# Editing a minibinder against Aristolochia lachrymatory factor synthase

The binder, a 64-residue miniprotein, covered a largely hydrophobic surface of Aristolochia lachrymatory factor synthase, formed by one face of a helix and the neighboring strands and loops. All structures were computed, so every effect on binding is a prediction, not a measurement.

Target sequence: MEEGAQSRAVKWEGKAINHLRAASADKVWSLLEDFVSAQKWILNVETCYLVEGERNRVGCVRYCAGSLDPSVTAWAKEKLTAIDPGQRTLTYAIVDNNAGFGDYAATLKVLSDVEEGCAIEWSFVCDPVGAFSEDHFKSYFDLLAKTMAQRMEAELQATD

Starting binder: MEMDIAEIYEMLELFIDLVKLRDENPGKPVFVTLRINGEEKTYDIRSMSPSEILDLAREYIKSR

Folding the sequences together gives this model.
Amino acid sequence: MEEGAQSRAVKWEGKAINHLRAASADKVWSLLEDFVSAQKWILNVETCYLVEGERNRVGCVRYCAGSLDPSVTAWAKEKLTAIDPGQRTLTYAIVDNNAGFGDYAATLKVLSDVEEGCAIEWSFVCDPVGAFSEDHFKSYFDLLAKTMAQRMEAELQATD
Amino acid sequence: MEMDIAEIYEMLELFIDLVKLRDENPGKPVFVTLRINGEEKTYDIRSMSPSEILDLAREYIKSR
Repeated sequence: MEEGAQSRAVKWEGKAINHLRAASADKVWSLLEDFVSAQKWILNVETCYLVEGERNRVGCVRYCAGSLDPSVTAWAKEKLTAIDPGQRTLTYAIVDNNAGFGDYAATLKVLSDVEEGCAIEWSFVCDPVGAFSEDHFKSYFDLLAKTMAQRMEAELQATD
Repeated sequence: MEMDIAEIYEMLELFIDLVKLRDENPGKPVFVTLRINGEEKTYDIRSMSPSEILDLAREYIKSR
């Protein structure tokens, strides 16, 4: 005799919006749409390169990795599942990893309907991740999103 | 010393807690005291980058 009732699987979801008051939406999008350059923007990602498909086209897969300790490398392969330059939106999903992810999908948008500059909206839906608590995972996601926006703004300000 | 997966998650959770503590106290020094290799050490994490705070968390986990 087992559990007879089927409950819905637990999913985590979140959204972060970070403003880049000194950067234009088109310039921020130009950084984001280069899907295979995640190491420039994502905290704790040290390596990023193409492993499948054509760079920055739907269906391409990026390998992302970081070594939070030299004894172990955490990595994920992430497929670009949709991109719409007119809406400044892209979506991607993890297709393989060693970091305790089940399903994970995310959307990035550049928003231009703000008073100054632009904003980046980053959202996700996933299975519970490894041994993280939900609150710790969401806090880490918020830090990654904030750091990415800060790095992109700094990059664009270093160029006239 | 080699870390296993469980220790990596403990390190990440400590890192996250330290960054939150710093961010919840904007404009002020934030002092934390950790016991590392048998010695208590105090750090002002306001002045530390996220990378430096992560290194601190790693050192703490490895030292216990």

The binder's first helix lay across the target's Leu68, Val72, Phe132, His136, Tyr140 and Leu143. Its N-terminal loop met the target's Asp69 and Ser71, and its second helix reached Leu68 and Asp69. Each round was compared with the parent, the best design up to that point.

## Round 1: isoleucine in place of Tyr9

Tyr9, in the binder's first helix, lay against the target's Ala131 and Phe132 and hydrogen-bonded to the backbone of Ala99. Isoleucine here was predicted to favor binding, and the variant became the parent. Ile9 kept both nonpolar contacts without the hydrogen bond, suggesting that a compact hydrophobic group sufficed.

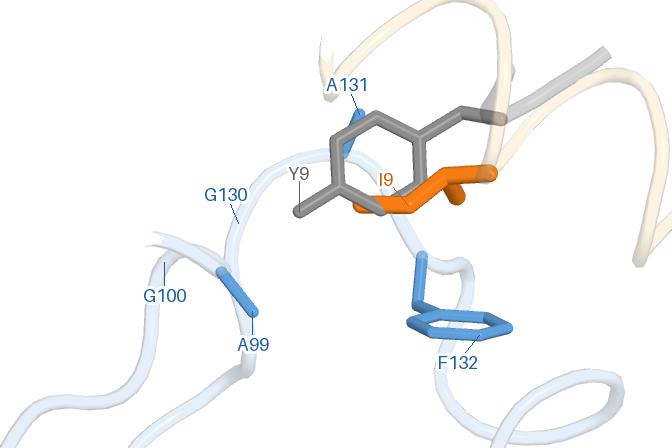
Isoleucine (orange) in place of Tyr9 (gray), with the target's Ala99, Ala131 and Phe132 (blue). The close-ups each come from a single predicted structure, whose polar contacts are dashed; some don't hold up in repeat predictions, and the text doesn't count them.

## Round 2: serine in place of Asp17

The binder's Asp17, also in the first helix, rested against the target's His136 and hydrogen-bonded to it. The change to serine sharply decreased predicted affinity and was dropped. No reliable binding arrangement emerged. Serine, shorter and uncharged, probably could not replace the carboxylate as a partner for histidine.

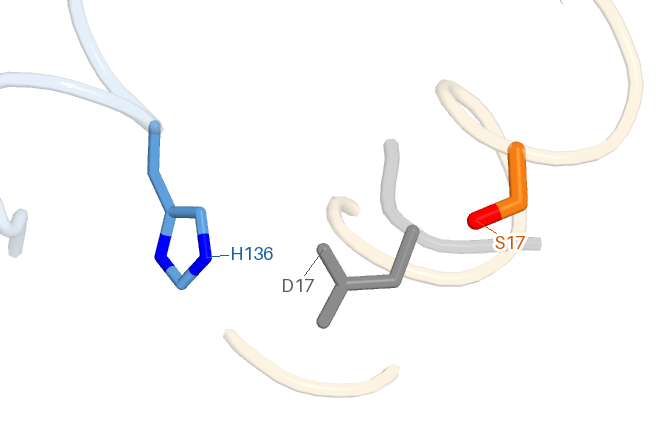
Serine in place of Asp17, with the target's His136.

## Round 3: tyrosine in place of Phe15, glutamate in place of Arg58

The binder's Phe15 touched the target's Leu143, while Arg58, in the second helix, hydrogen-bonded to the backbone of the target's Leu68. For modeled binding, the pair was highly detrimental, and the parent stood. The variant could not be placed with confidence, and this round alone could not separate the added hydroxyl from the charge reversal.

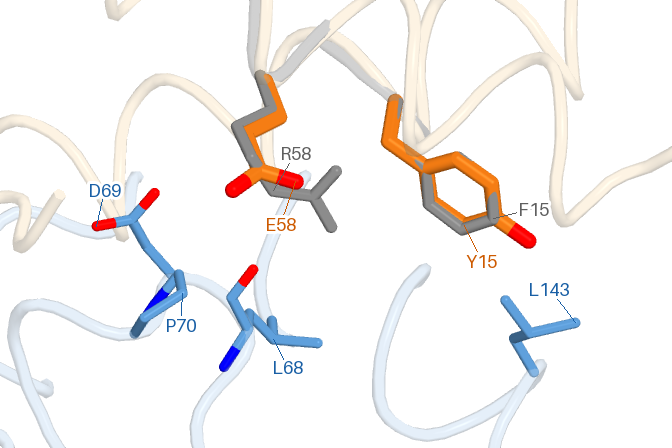
Tyrosine in place of Phe15 and glutamate in place of Arg58, laid onto the parent's pose beside the target's Leu68, Asp69 and Leu143.

## Round 4: glutamate in place of Arg58

The binder's Arg58, donor to the target's Leu68 backbone, was now changed alone. Glutamate was predicted to strongly disfavor binding and was discarded. The placement was again uncertain. Glutamate cannot donate that hydrogen bond and was probably repelled by the target's Asp69. This edit was sufficient to explain the previous result, leaving the effect of Tyr15 unknown.

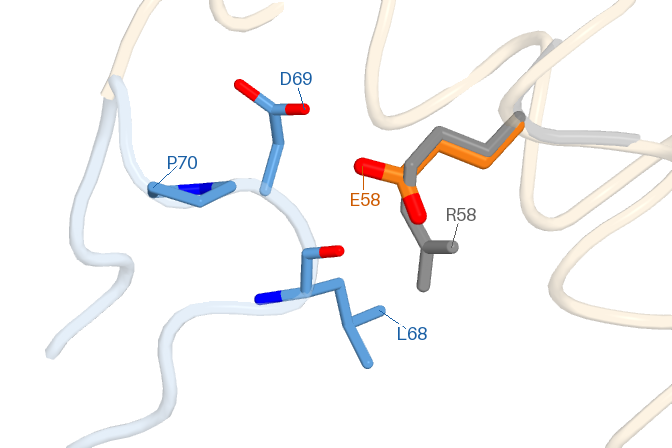
Glutamate in place of Arg58, laid onto the parent's pose beside the target's Leu68, Asp69 and Pro70.

## Round 5: tryptophan in place of Ile5, aspartate in place of Ser49

Ile5, early in the binder's first helix, touched the target's Val72, Ala74 and Ala99. Ser49, in a binder loop, had no consistent target contact. Together the edits increased predicted affinity, and both were carried forward.

Trp5 kept the old contacts and added the target's Asn98, while Asp49 stayed off the interface. Elsewhere, the binder's Val19 met Leu143, its Asp23 and Arg58 formed salt bridges with Lys146 and Asp69 respectively, and its Ile8 left Leu68. The broad indole ring plausibly covered more surface, but neither edit was tested alone.

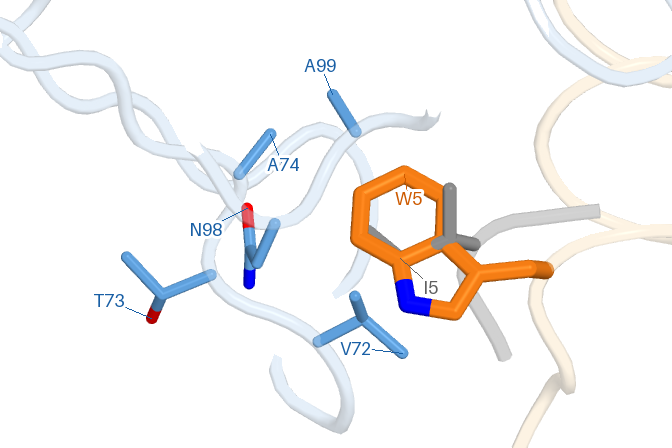
Tryptophan in place of Ile5, with the target's Val72, Ala74, Asn98 and Ala99.

## Round 6: arginine in place of Leu12

Leu12, midway along the binder's first helix, sat among the target's Leu68, Phe132 and Tyr140. Arginine was very detrimental to computed binding and was not kept. The model gave no dependable complex, probably because burying a long, charged side chain among these hydrophobic groups was costly.

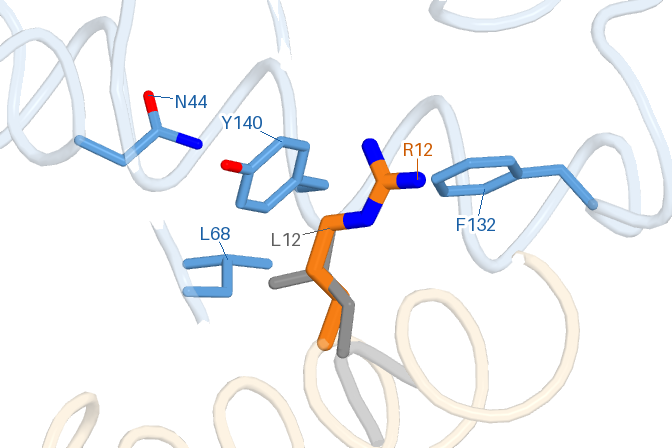
Arginine in place of Leu12, with the target's Leu68, Phe132 and Tyr140.

## Round 7: isoleucine in place of Met11

Met11, in the binder's first helix, leaned on the target's Leu68. Isoleucine was predicted to disfavor binding strongly, so methionine stayed. Ile11 made no lasting target contact, and the binder's Glu2 and Met3 lost their interactions with the target's Ser71. Methionine's long, flexible chain apparently reached where a shorter, branched one could not.

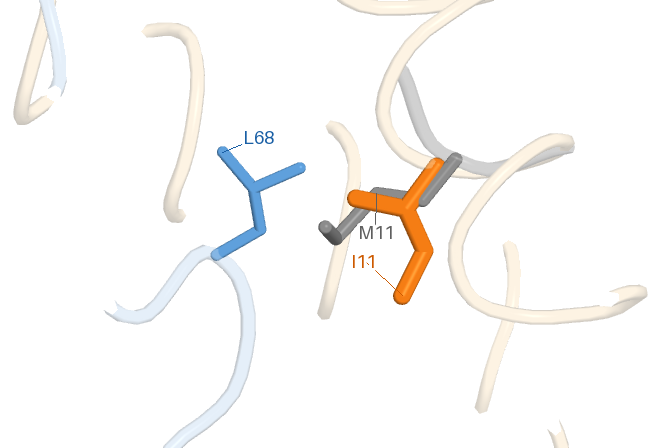
Isoleucine in place of Met11, with the target's Leu68.

## Round 8: asparagine in place of Glu2

Glu2, in the binder's N-terminal loop, lay against the target's Ser71. The change to asparagine left predicted affinity essentially unaltered, and the parent was retained. Asn2 made the same contact, which evidently did not require a negative charge.

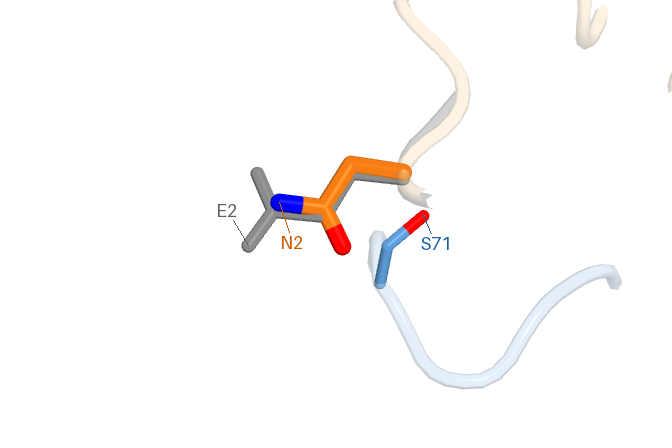
Asparagine in place of Glu2, with the target's Ser71.

## Round 9: glutamine in place of Asp17

This edit returned to the binder's Asp17, hydrogen-bonded to the target's His136. In the model, glutamine was highly detrimental to binding and was set aside. Gln17 only grazed the histidine. The binder's Glu13 took up a hydrogen bond to His136 but lost its bond to the Ser133 backbone, and both Glu13 and the binder's Leu12 left Phe132. A longer, neutral amide seemed unable to hold this stretch of helix in position.

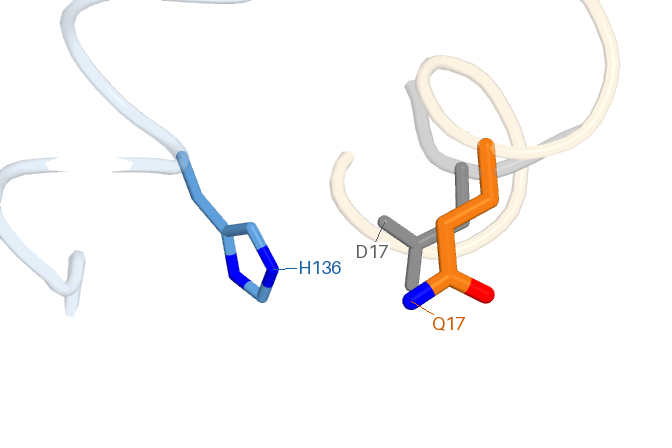
Glutamine in place of Asp17, with the target's His136.

## Round 10: valine in place of Met11

The binder's Met11, which touched the target's Leu68, was shortened to valine. This was predicted to disfavor binding and was not adopted. Val11 had no steady contact, and the salt bridge from the binder's Arg58 to the target's Asp69 disappeared. Lost reach again seemed likely, although the contacts did not explain why valine cost less than isoleucine.

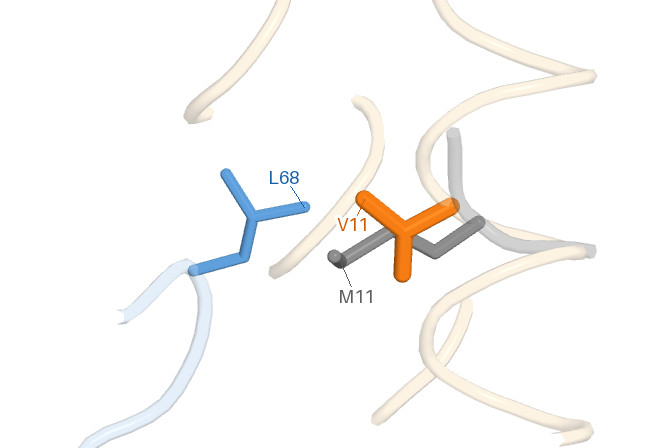
Valine in place of Met11, with the target's Leu68.

## Round 11: leucine in place of Arg58

The binder's Arg58 now both hydrogen-bonded to the target's Leu68 backbone and paired with Asp69. The change to leucine greatly decreased predicted affinity, and arginine remained. Leu58 scarcely reached either residue, while the binder's Val19 and Asp23 lost the target's Leu143 and Lys146. Since leucine is uncharged, repulsion alone could not explain the losses at this position; arginine's own polar bonds probably mattered.

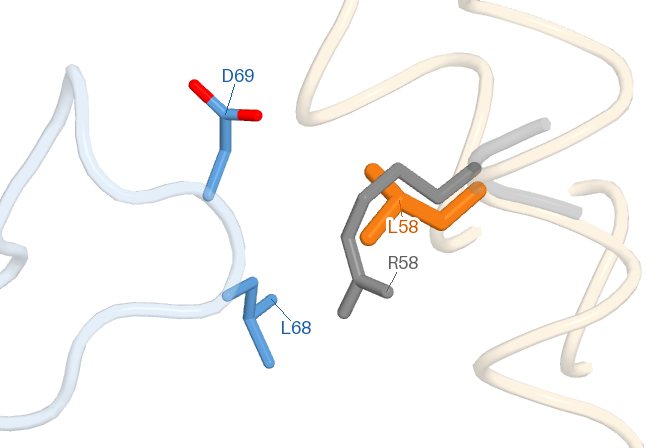
Leucine in place of Arg58, with the target's Leu68 and Asp69.

## Round 12: glycine in place of Asp17

Glycine removed the binder side chain that bonded to the target's His136. For predicted binding this was severely detrimental, and the parent stood. Gly17 made no stable contact, and the binder's Glu13, Ile16 and Val19 lost the target's Ser133, His136 and Leu143, respectively. Besides lacking the carboxylate, glycine may have loosened the helix.

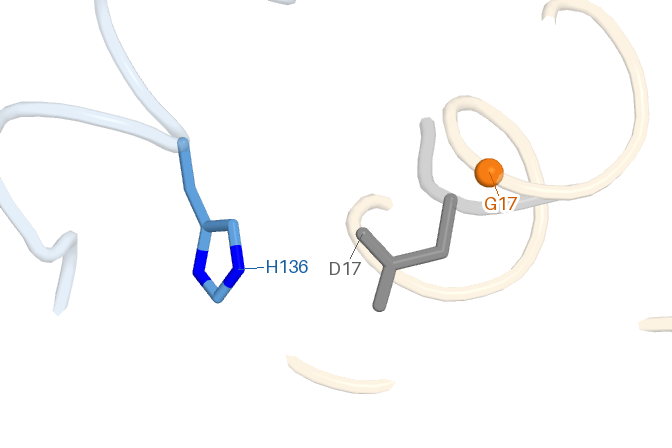
Glycine in place of Asp17, with the target's His136.

## Round 13: arginine in place of Phe15

Phe15, in the binder's first helix, lay against the target's Leu43 and Leu143. Arginine was predicted to disfavor binding and was dropped. Arg15 retained only Leu143. The binder's Ile8 and Pro50 gained contacts with Leu68 and Leu143, respectively, but its Leu12 left Tyr140 and its Val19 left Leu143. A nonpolar ring probably suited the leucines better than a charged chain.

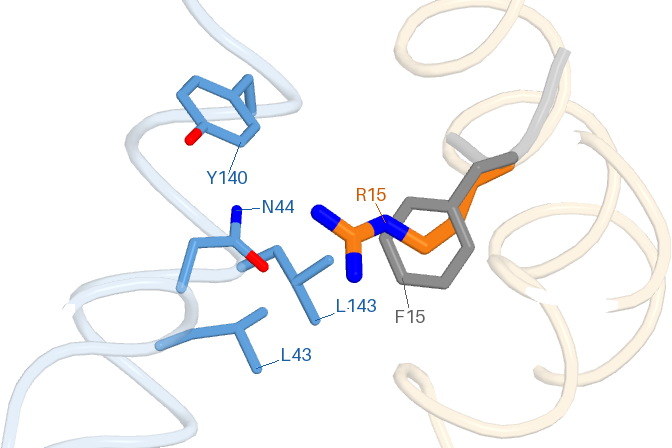
Arginine in place of Phe15, with the target's Leu43, Tyr140 and Leu143.

## Round 14: tyrosine in place of Met3, proline in place of Lys62

The binder's Met3 touched the target's Asp69 and hydrogen-bonded through its backbone to Ser71. Lys62, late in the second helix, formed a salt bridge with Asp69. The double change markedly decreased computed affinity, and neither edit was kept.

Tyr3 moved to the target's Val72, and Pro62 had no regular contact. The binder's Glu2 left Ser71, and its Arg58 lost the Asp69 salt bridge. New backbone hydrogen bonds (binder Trp5 to Asn98, Arg58 to Ser67) and an Ile8 contact with Leu68 did not compensate. Weaker pairing with Asp69 or helix distortion by proline may have contributed, but the edits were not separated.

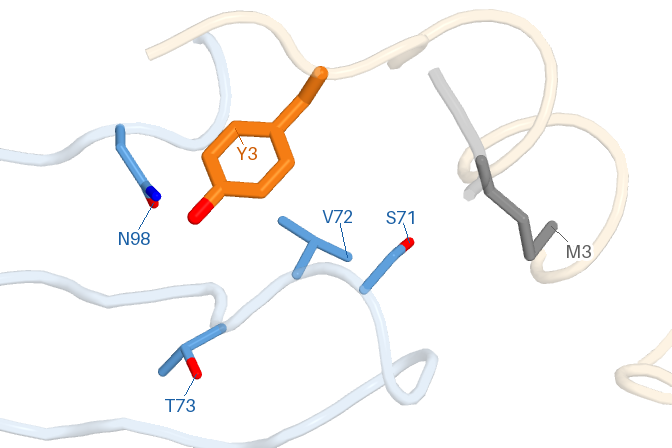
Tyrosine in place of Met3, with the old binder laid onto the new pose beside the target's Ser71, Val72 and Asn98.

## Round 15: glutamate in place of Asp17

Glutamate lengthened the binder's link to the target's His136 while preserving its charge. This was detrimental to modeled binding, though less so than the other substitutions here, and aspartate stayed. Glu17 kept the hydrogen bond but no longer nestled against the histidine. The binder's Ile8 gained Leu68, whereas Glu13 lost its bond to Ser133 and Arg58 its salt bridge with Asp69. The series suggested that both the carboxylate and its short reach mattered.

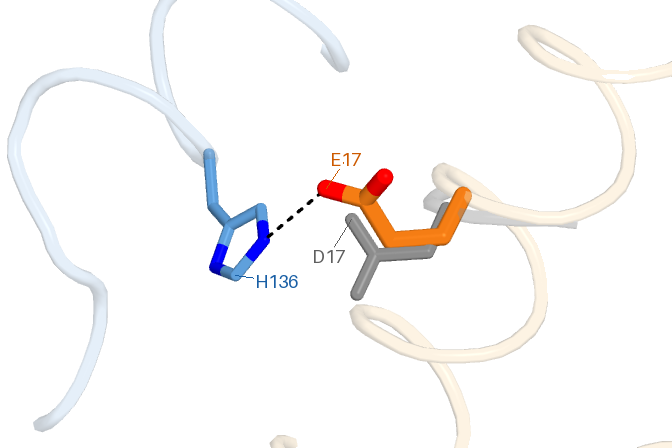
Glutamate in place of Asp17, with the target's His136.

## Round 16: asparagine in place of Ile8

Ile8, in the binder's first helix, contacted the target's Val72. Asparagine was predicted to disfavor binding and was not carried forward. Asn8 still touched Val72, but the binder's Ile9 lost the target's Phe132. A polar amide was probably a poor match for this nonpolar patch.

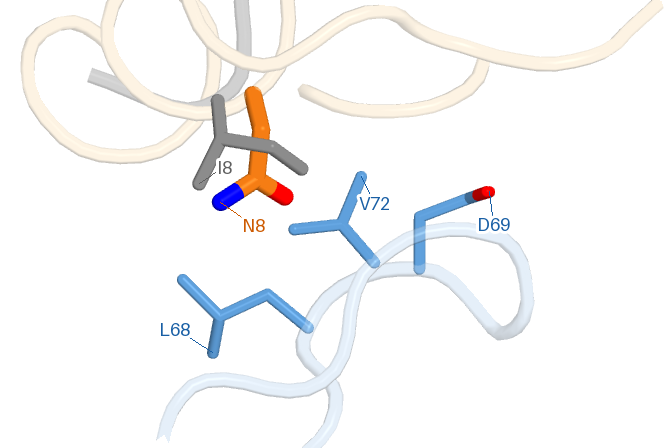
Asparagine in place of Ile8, with the target's Leu68, Asp69 and Val72.

## Round 17: valine in place of Ile16

The binder's Ile16 sat against His136, Ser139 and Tyr140 on the target's helix. The change to valine increased predicted affinity and gave a new parent. Val16 kept Ser139 and Tyr140 but left His136. The binder's Asp17 stopped pressing on that histidine while keeping its hydrogen bond, and its Ile8 regained Leu68. The smaller side chain may have eased crowding between the helices.

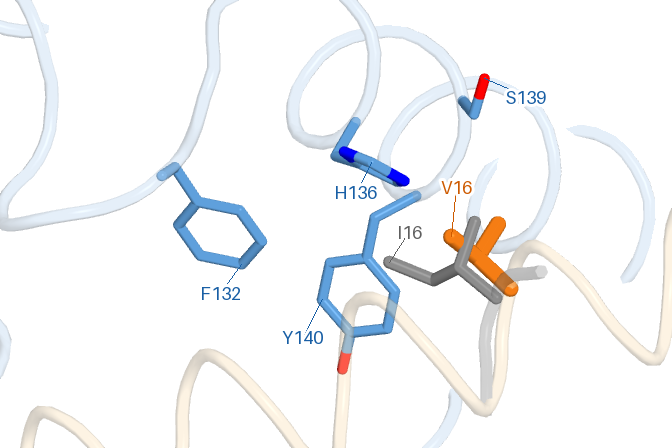
Valine in place of Ile16, with the target's His136, Ser139 and Tyr140.

## Round 18: glutamine in place of Leu54

Leu54, in the binder's second helix, only brushed the target's Asn44. Glutamine was beneficial for predicted binding and was kept. Gln54 hydrogen-bonded to Asn44, although the binder's Lys20 lost a hydrogen bond to the target's Ser139. The gain probably came from giving a polar loop residue a polar partner.

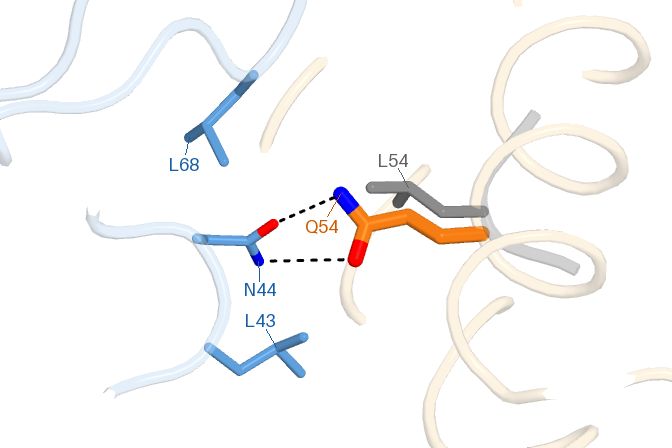
Glutamine in place of Leu54, with the target's Leu43, Asn44 and Leu68.

## The final design

The best design carried Trp5, Ile9, Val16, Asp49 and Gln54. It was predicted to bind far better than the starting binder, with a confidently modeled interface.

Final binder: MEMDWAEIIEMLELFVDLVKLRDENPGKPVFVTLRINGEEKTYDIRSMDPSEIQDLAREYIKSR

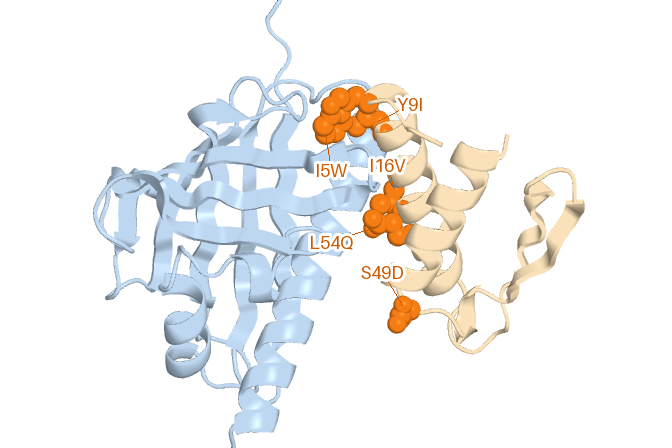
The final complex, with the target in pale blue, the binder in pale orange and side chains that differ from the start as orange spheres.

## What the target wanted from a binder

The predictions favored a hydrophobic face on the binder's first helix. Leu12 sat among the target's Leu68, Phe132 and Tyr140, Phe15 covered Leu43, Tyr140 and Leu143, and Ile8 met Leu68 and Val72. Compact side chains suited positions 9 and 16, while position 11 preferred methionine to shorter, branched residues. Tryptophan fitted at position 5, though its benefit was not isolated from that of Asp49.

Around this face, the predictions favored specific polar partners: binder Asp17 for the target's His136, Arg58 for the Leu68 backbone and Asp69, and Gln54 for Asn44. Salt bridges from binder Lys62 to Asp69 and Asp23 to Lys146 were present but not tested individually, and position 2 tolerated asparagine.

The models argued against arginine at binder positions 12 and 15, a polar amide at 8, an acidic or hydrophobic replacement for Arg58, and every substitute tried for Asp17, especially the uncharged ones.